The target was the nitroimidazole reductase NimA-like FMN-containing flavoprotein (pyridoxamine 5'-phosphate oxidase superfamily).

Target sequence: MYSSIRLKLRECTEESAIQHFLEHAEKGFLGLSADDTPYVVPLNFVWRENAIYFHGAAEGRKVDYMQRNARGCFTVSQSYGTLTSPVPAHIDTAYMSVMLFGRLSTVDTLEEATSVMQAMIDKYMPGFYNKPLAAQHLDKHRSSLGSRTMIYKLAVESMSAKSNALQDELLFHPGMTLQDQIAKKTL

Starting nanobody, numbered sequentially along the chain: EVQLVESGGGLVQAGGSLRLSCAASGFSFSPLLTDWYRQAPGKQRVVVASINIGDRLTYSNSVKGRFTISRDNAKNTVYLQMNSLKPEDTAVYYCAALSFAPGKNKIKLYWGQGTQVTVSS

This is the structural model for those sequences.
Amino acid sequence: MYSSIRLKLRECTEESAIQHFLEHAEKGFLGLSADDTPYVVPLNFVWRENAIYFHGAAEGRKVDYMQRNARGCFTVSQSYGTLTSPVPAHIDTAYMSVMLFGRLSTVDTLEEATSVMQAMIDKYMPGFYNKPLAAQHLDKHRSSLGSRTMIYKLAVESMSAKSNALQDELLFHPGMTLQDQIAKKTL
Amino acid sequence: EVQLVESGGGLVQAGGSLRLSCAASGFSFSPLLTDWYRQAPGKQRVVVASINIGDRLTYSNSVKGRFTISRDNAKNTVYLQMNSLKPEDTAVYYCAALSFAPGKNKIKLYWGQGTQVTVSS
């Protein structure tokens, strides 16, 4: 837990590291709620201009939840391994995690939708198409199939990040045993 | 303090090859993510290749099939093999690494100073 004063005194590299992490992460989890009932959905996404974008069906449980409550929480997390300890209560994980809070909406301009879809193609299918996506082509495709696939946006209002450092000497590998670790330390 | 040092740039004729190296000091053997970027004169810096801690590789459309990123953890070095070079590959090439700061719970993004690659026609 960090105070806002500590975050303001940090170098820009902390913000740039978070931006970089979000740009390269492959999957995140969208938390929704309606009538005191939570719902969590794993999603492919792109991070752009302080927002999370994803695509999905025009109907379904996710959409129902978003229409009843536009507030969402998007979480991106990466594990880097398990940190061993002779004391089981001290076993830990090396990781990076970012939580993003904001409001959900549908991308409603053709220009923004085209730009986002191009970013998704570049992220998840690099090199599959030999030409940039044309706005007119997307418009025709959305008209014929658009009632089934939408582009959604989480406009980020706040974020928090947590991490726990990787410690090579503690990192678990299959075959590692406590006795081997104890013997190394006592020598 | 962690430092990234690029090397291997230079002048090469079109169709030729170069291998860039990004050597890191002060890192563990496994940076979380290492990228190669390039910046042509008057253009924005763009990513051309990436390798993560799990050895997943990613390439931009403009270099796919010609460039190969690889890592040697024993030497704490990431490489970019550049084949079939074109004049449009002319740029300053930078490496960037996402890693934990030494002895801290904080993740930082580190940049090298860059190495010039010039491809003549």

All structures and outcomes here were predicted by a model, and none was checked by experiment.

The first mutant carried N105M in the binder's CDR3, where N105 had packed against target N164 and hydrogen-bonded to target S163 and the A165 backbone. It scored below the starting design, which remained the parent. No reliable pose emerged, but methionine probably could not replace the side-chain amide's bond to the target backbone.

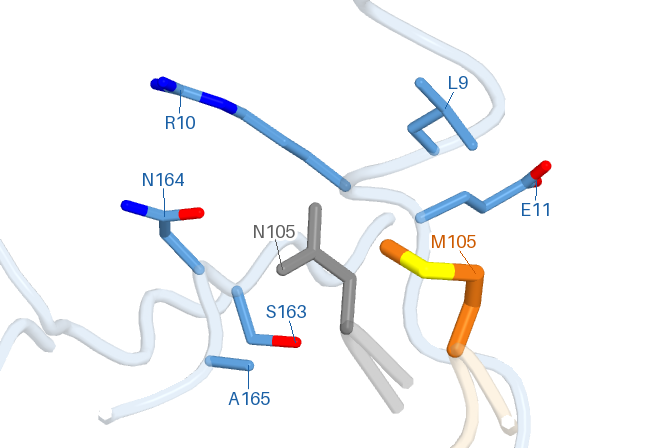
N105M near target S163, N164 and A165, with the old side chain gray, the new one orange and target residues blue. Here and below, any dashes link polar atoms that lie close in one sampled model; only those that persist from model to model count as bonds in the text.

The swap K108M changed a CDR3 lysine that only grazed target A17. Predicted binding was essentially unchanged, and the parent stayed. M108 rested on target E14, binder L33 and D35 gained packing on target H20, and binder N105 added a hydrogen bond to target S163, but these contacts brought no clear benefit.

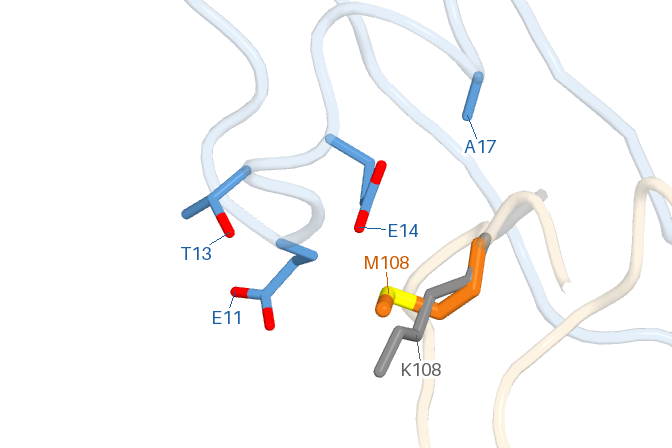
K108M beside target E11, T13, E14 and A17.

Also in CDR3, K106T replaced a lysine that lay against target E14. The modelled interface improved, and this mutant became the parent. T106 packed on target C12 instead. That loop may have preferred an uncharged neighbor to a flexible lysine, despite the acidic residues nearby.

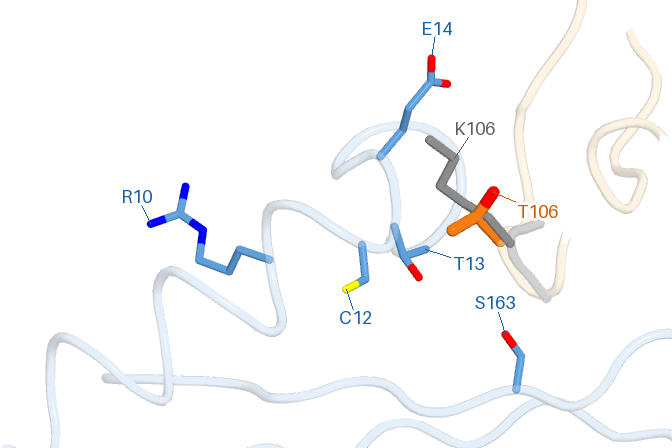
K106T with target R10, C12, T13 and E14.

L33S in CDR1 and F100M in CDR3 were made together. L33 had touched target H24, while F100 had lain across target Y80 and S163 through L166. The result was a large predicted loss, and neither swap was kept. The binder could not be placed with confidence. Loss of hydrophobic packing was a plausible cause, though the two swaps could not be separated.

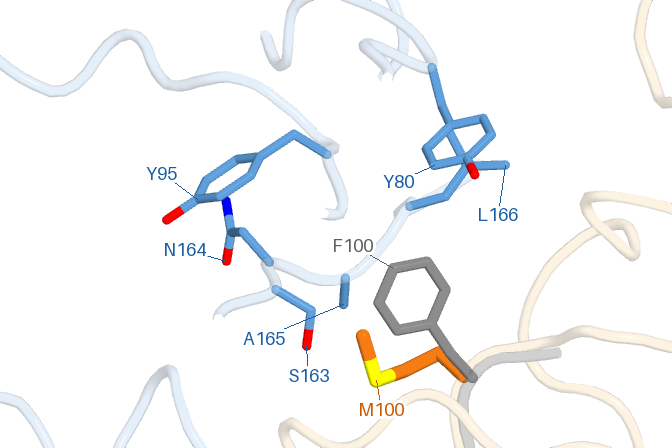
F100M among target Y80, Y95 and S163 through L166.

Another pair combined D35R in CDR1 with S50V in CDR2. D35 had hydrogen-bonded to target H20, and S50 had only brushed target H24. This mutant scored far below the parent and was dropped. Its pose was uncertain. A long, positive arginine may have been a poor partner for the histidine, but the valine could also have contributed.

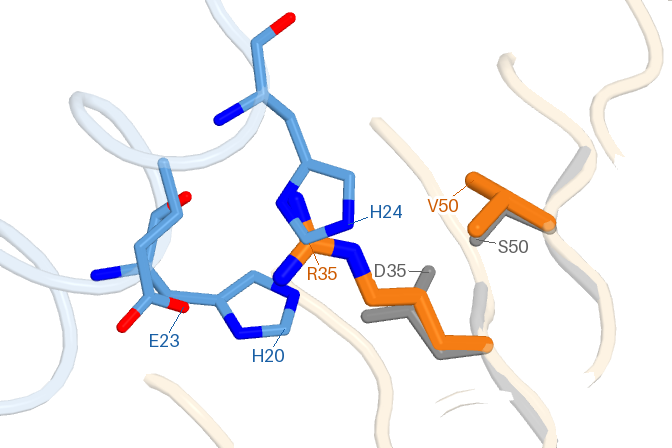
D35R and S50V laid onto the parent's pose, near target H20, E23 and H24.

L98D altered a CDR3 leucine that sat on target A17, H20 and F21. Predicted binding was sharply reduced, so leucine stayed. There was no dependable pose to inspect; burying a carboxylate against this largely nonpolar patch would likely cost its hydration and return little.

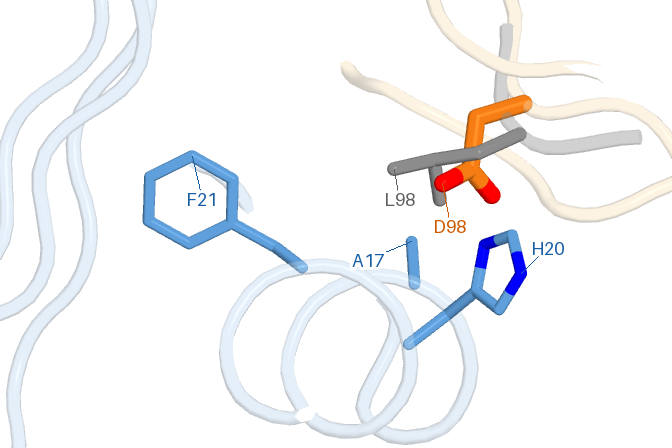
L98D facing target A17, H20 and F21.

K108H exchanged the CDR3 lysine, which in this parent skimmed target E14 and A17. The mutant scored about level with the parent and was not adopted. H108 packed on target E14 and hydrogen-bonded to it, a bond perhaps worth little more than those to the water it displaced.

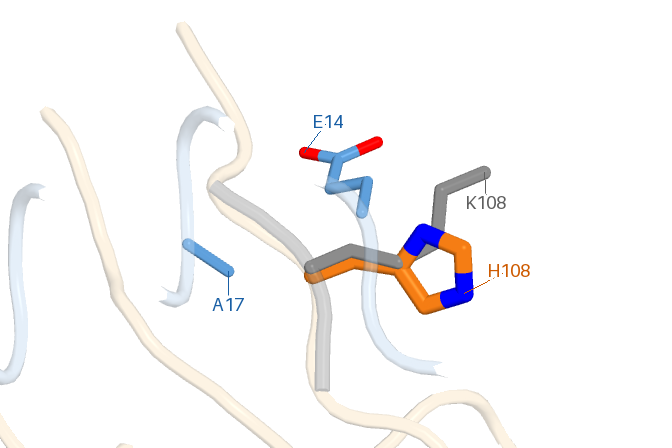
K108H next to target E14 and A17.

In CDR1, F29S replaced a phenylalanine with no consistent target contact. The mutant was superior by the score and became the parent. S29 packed on target L166, and the backbone of binder S30 hydrogen-bonded to target D168. Framework residues Y37 and N61 also gained hydrogen bonds, to target H20 and the G127 backbone respectively. Removing the ring may have let CDR1 settle closer to the target.

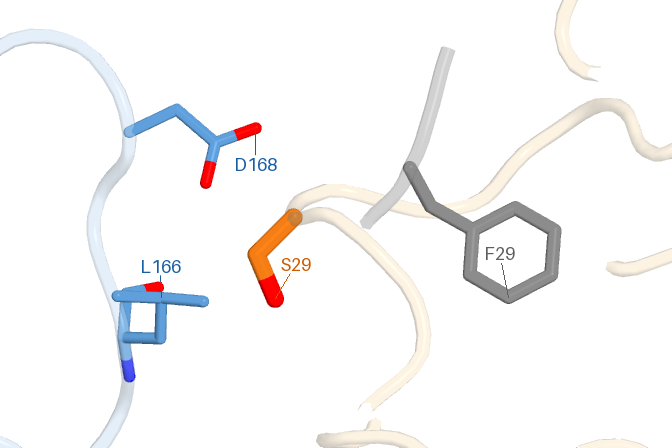
F29S near target L166 and D168, with the old binder laid onto the new pose.

D35Y put an aromatic ring in place of the CDR1 aspartate bonded to target H20. The modelled interface deteriorated, and D35 was retained. Y35 packed on target H20 and H24 and hydrogen-bonded to H24, and CDR3 gained some packing. However, binder Y37 lost its packing on target H20, binder L98 left target F21, and binder N61 lost its bond to target G127. The ring may have shifted its neighbors while giving up a useful aspartate–histidine pairing.

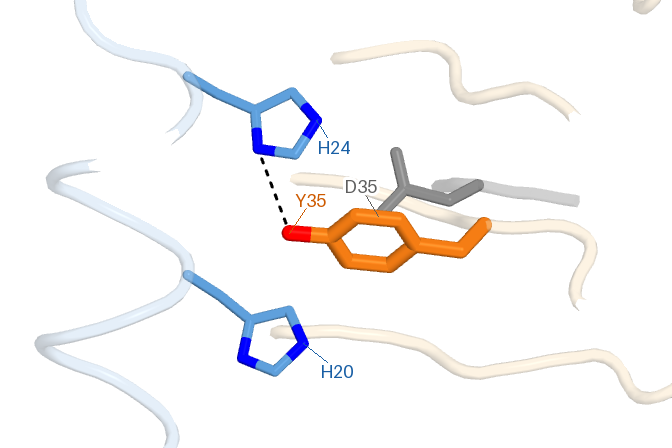
D35Y alongside target H20 and H24.

The next mutant, L98Y, changed the CDR3 leucine resting on target A17, H20 and F21. It was far inferior by the score and was set aside. No convincing pose was found. Tyrosine was probably too large for the space, which together with L98D suggested a need for both moderate size and nonpolar character.

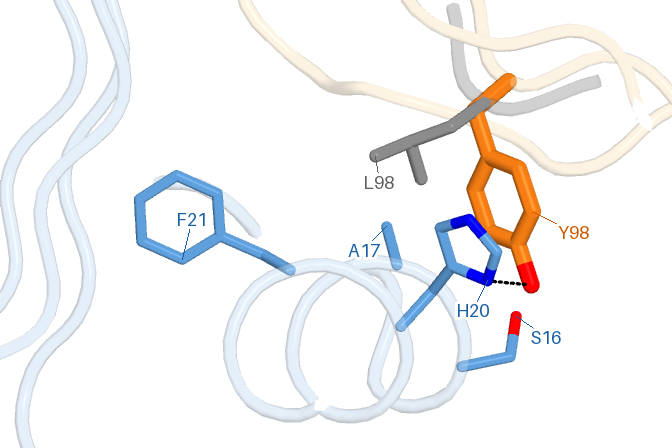
L98Y with target S16, A17, H20 and F21.

L33F enlarged the CDR1 leucine that touched target H24. This gave a predicted gain and was carried forward. F33 reached both target H20 and H24, although binder Y37 lost contact with target H20 and binder L98 with target F21. A flat ring spanning the histidines on this helix face apparently outweighed those losses.

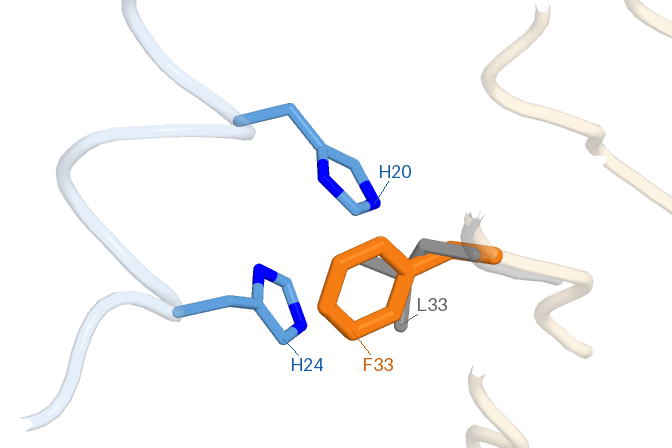
L33F beside target H20 and H24.

F100N replaced the CDR3 ring that packed on target Y80, N164, A165 and L166. Predicted binding was reduced, and the parent stood. N100 retained packing only on target A165. It and binder S29 hydrogen-bonded to the target L166 backbone, while binder K64 lost its bond to target P126 and binder T106 left target C12. The new polar contacts seemed a poor trade for broad aromatic packing.

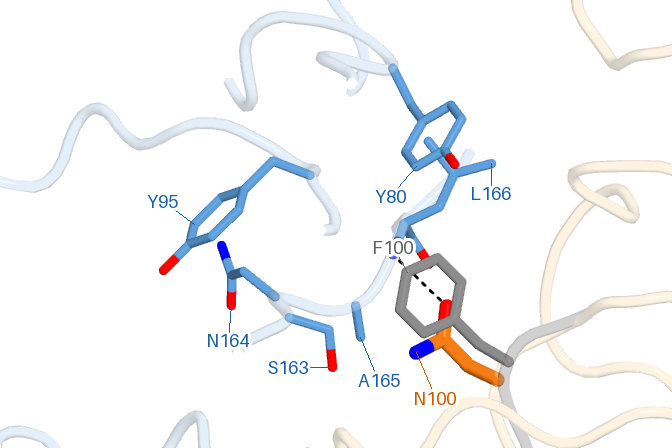
F100N amid target Y80, Y95 and S163 through L166.

G54F in CDR2 came with I107V in CDR3. G54 had made no lasting target contact, and I107 had packed on target A17 and M96. The double mutant scored above the parent and replaced it. F54 packed on target Y80, while V107 kept the isoleucine's partners and added a backbone hydrogen bond to target T13. Aromatic packing, a closer-fitting CDR3 or both could have been responsible, since neither swap was tried alone.

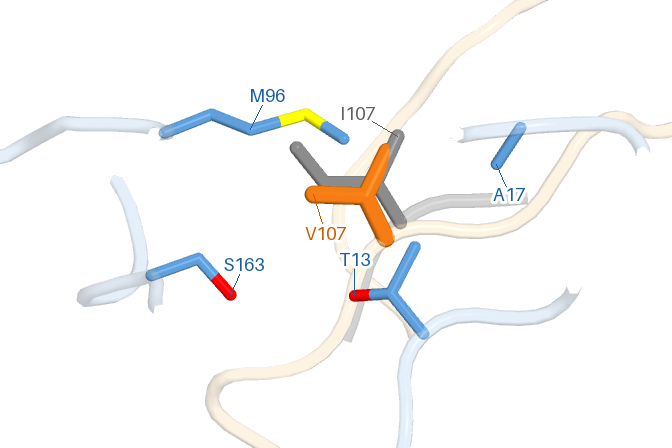
I107V among target T13, A17, M96 and S163.

L109T shortened a CDR3 leucine that leaned on target H20 and bonded through its backbone to target E14. A predicted loss followed, so L109 remained. T109 kept the backbone bond and added a side-chain bond to target E14, but no longer reached H20, and binder F100 came away from target Y80. Covering the histidine appeared to matter more than the added hydrogen bond.

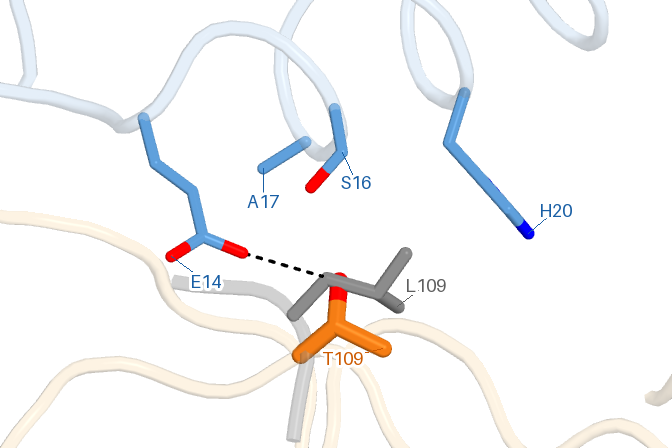
L109T near target E14, S16, A17 and H20.

S30R changed a CDR1 serine whose backbone and side chain both hydrogen-bonded to target D168. There was no clear predicted gain or loss, and serine was kept. R30 preserved the backbone bond, packed on that aspartate and formed a salt bridge with it. The cost of ordering and desolvating arginine may have offset the attraction.

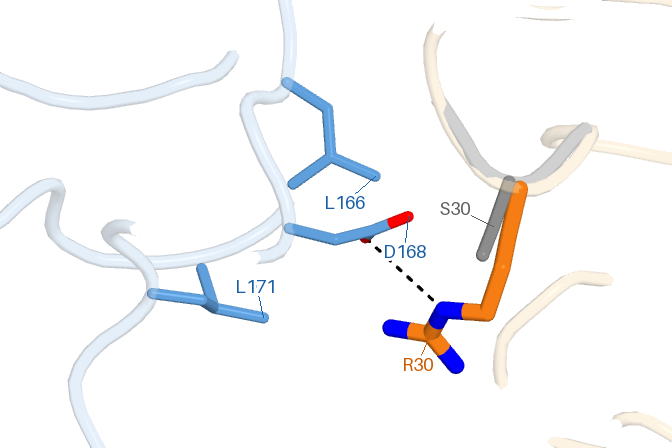
S30R with target L166, D168 and L171.

L98N put an amide of similar size where the CDR3 leucine now touched target A17 and H20. The mutant was inferior by the score and was not taken forward. N98 packed only on target H20, and binder L109 lost its own contact with that residue. Matching leucine's size without its hydrophobicity was apparently insufficient.

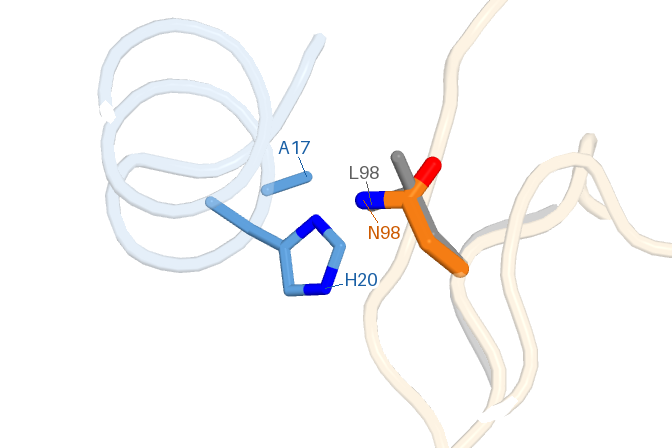
L98N facing target A17 and H20.

With K108N, the swap fell on the CDR3 lysine that by now packed on target E14. The modelled interface held about steady, and the parent was retained. N108 touched the same glutamate. As with methionine and histidine, this implied that the position depended little on charge or shape.

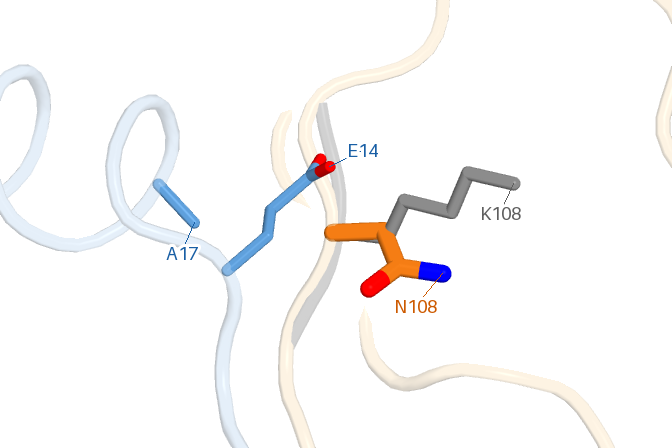
K108N beside target E14 and A17.

T106F replaced the CDR3 threonine lying along target E11, C12 and T13. Predicted binding was about the same, and threonine stayed. F106 packed on target C12 and T13. The backbone bond from binder L109 to target E14 gave way to one from binder V107, and binder F100 traded target Y80 for S163. These shifts may have cancelled out, with the site accepting uncharged side chains of quite different sizes.

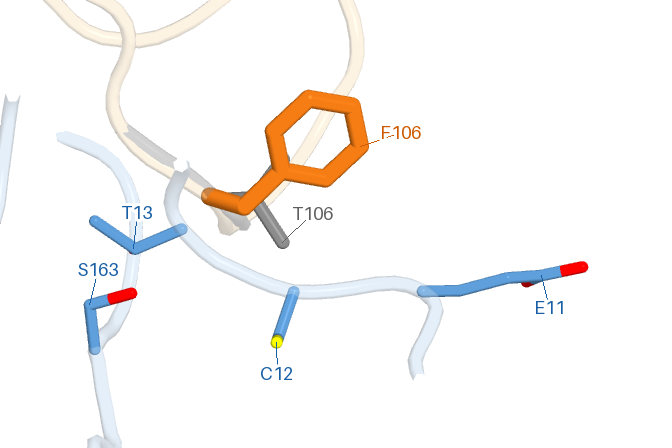
T106F along target E11, C12, T13 and S163.

The best design of the series carried F29S, L33F, G54F, K106T and I107V. It scored far above the starting nanobody, and its interface was predicted with confidence.

Final sequence: EVQLVESGGGLVQAGGSLRLSCAASGFSSSPLFTDWYRQAPGKQRVVVASINIFDRLTYSNSVKGRFTISRDNAKNTVYLQMNSLKPEDTAVYYCAALSFAPGKNTVKLYWGQGTQVTVSS

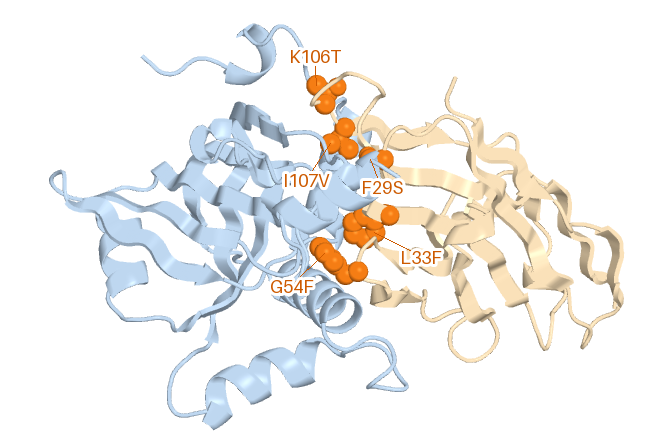
The final complex, with the target pale blue, the binder pale orange and side chains that differ from the start as orange spheres.

Overall, the predictions favored nonpolar cover for the target helix bearing A17, H20 and H24: an aromatic ring at binder position 33, leucines at 98 and 109, and a branched aliphatic residue at 107, with D35 as a polar partner for target H20. They also favored surrounding target Y80 with binder L32, I53 and F100, the last extending across target N164 to L166. Binder F54 joined that cluster, although its benefit was seen only together with V107.

Around these patches, the preferred binder had a small residue at 29, an uncharged one at 106 and asparagine at 105 for bonding to the target backbone. Binder R56 formed a salt bridge with target E26, and framework N61 and K64 bonded to the target backbone at G127 and P126, but these were never varied. Binder positions 30 and 108 tolerated the swaps tried without profiting from extra contacts. The predictions argued against polar or oversized residues at 98, threonine at 109, bulky replacements for D35, and removing either the amide at 105 or the ring at 100.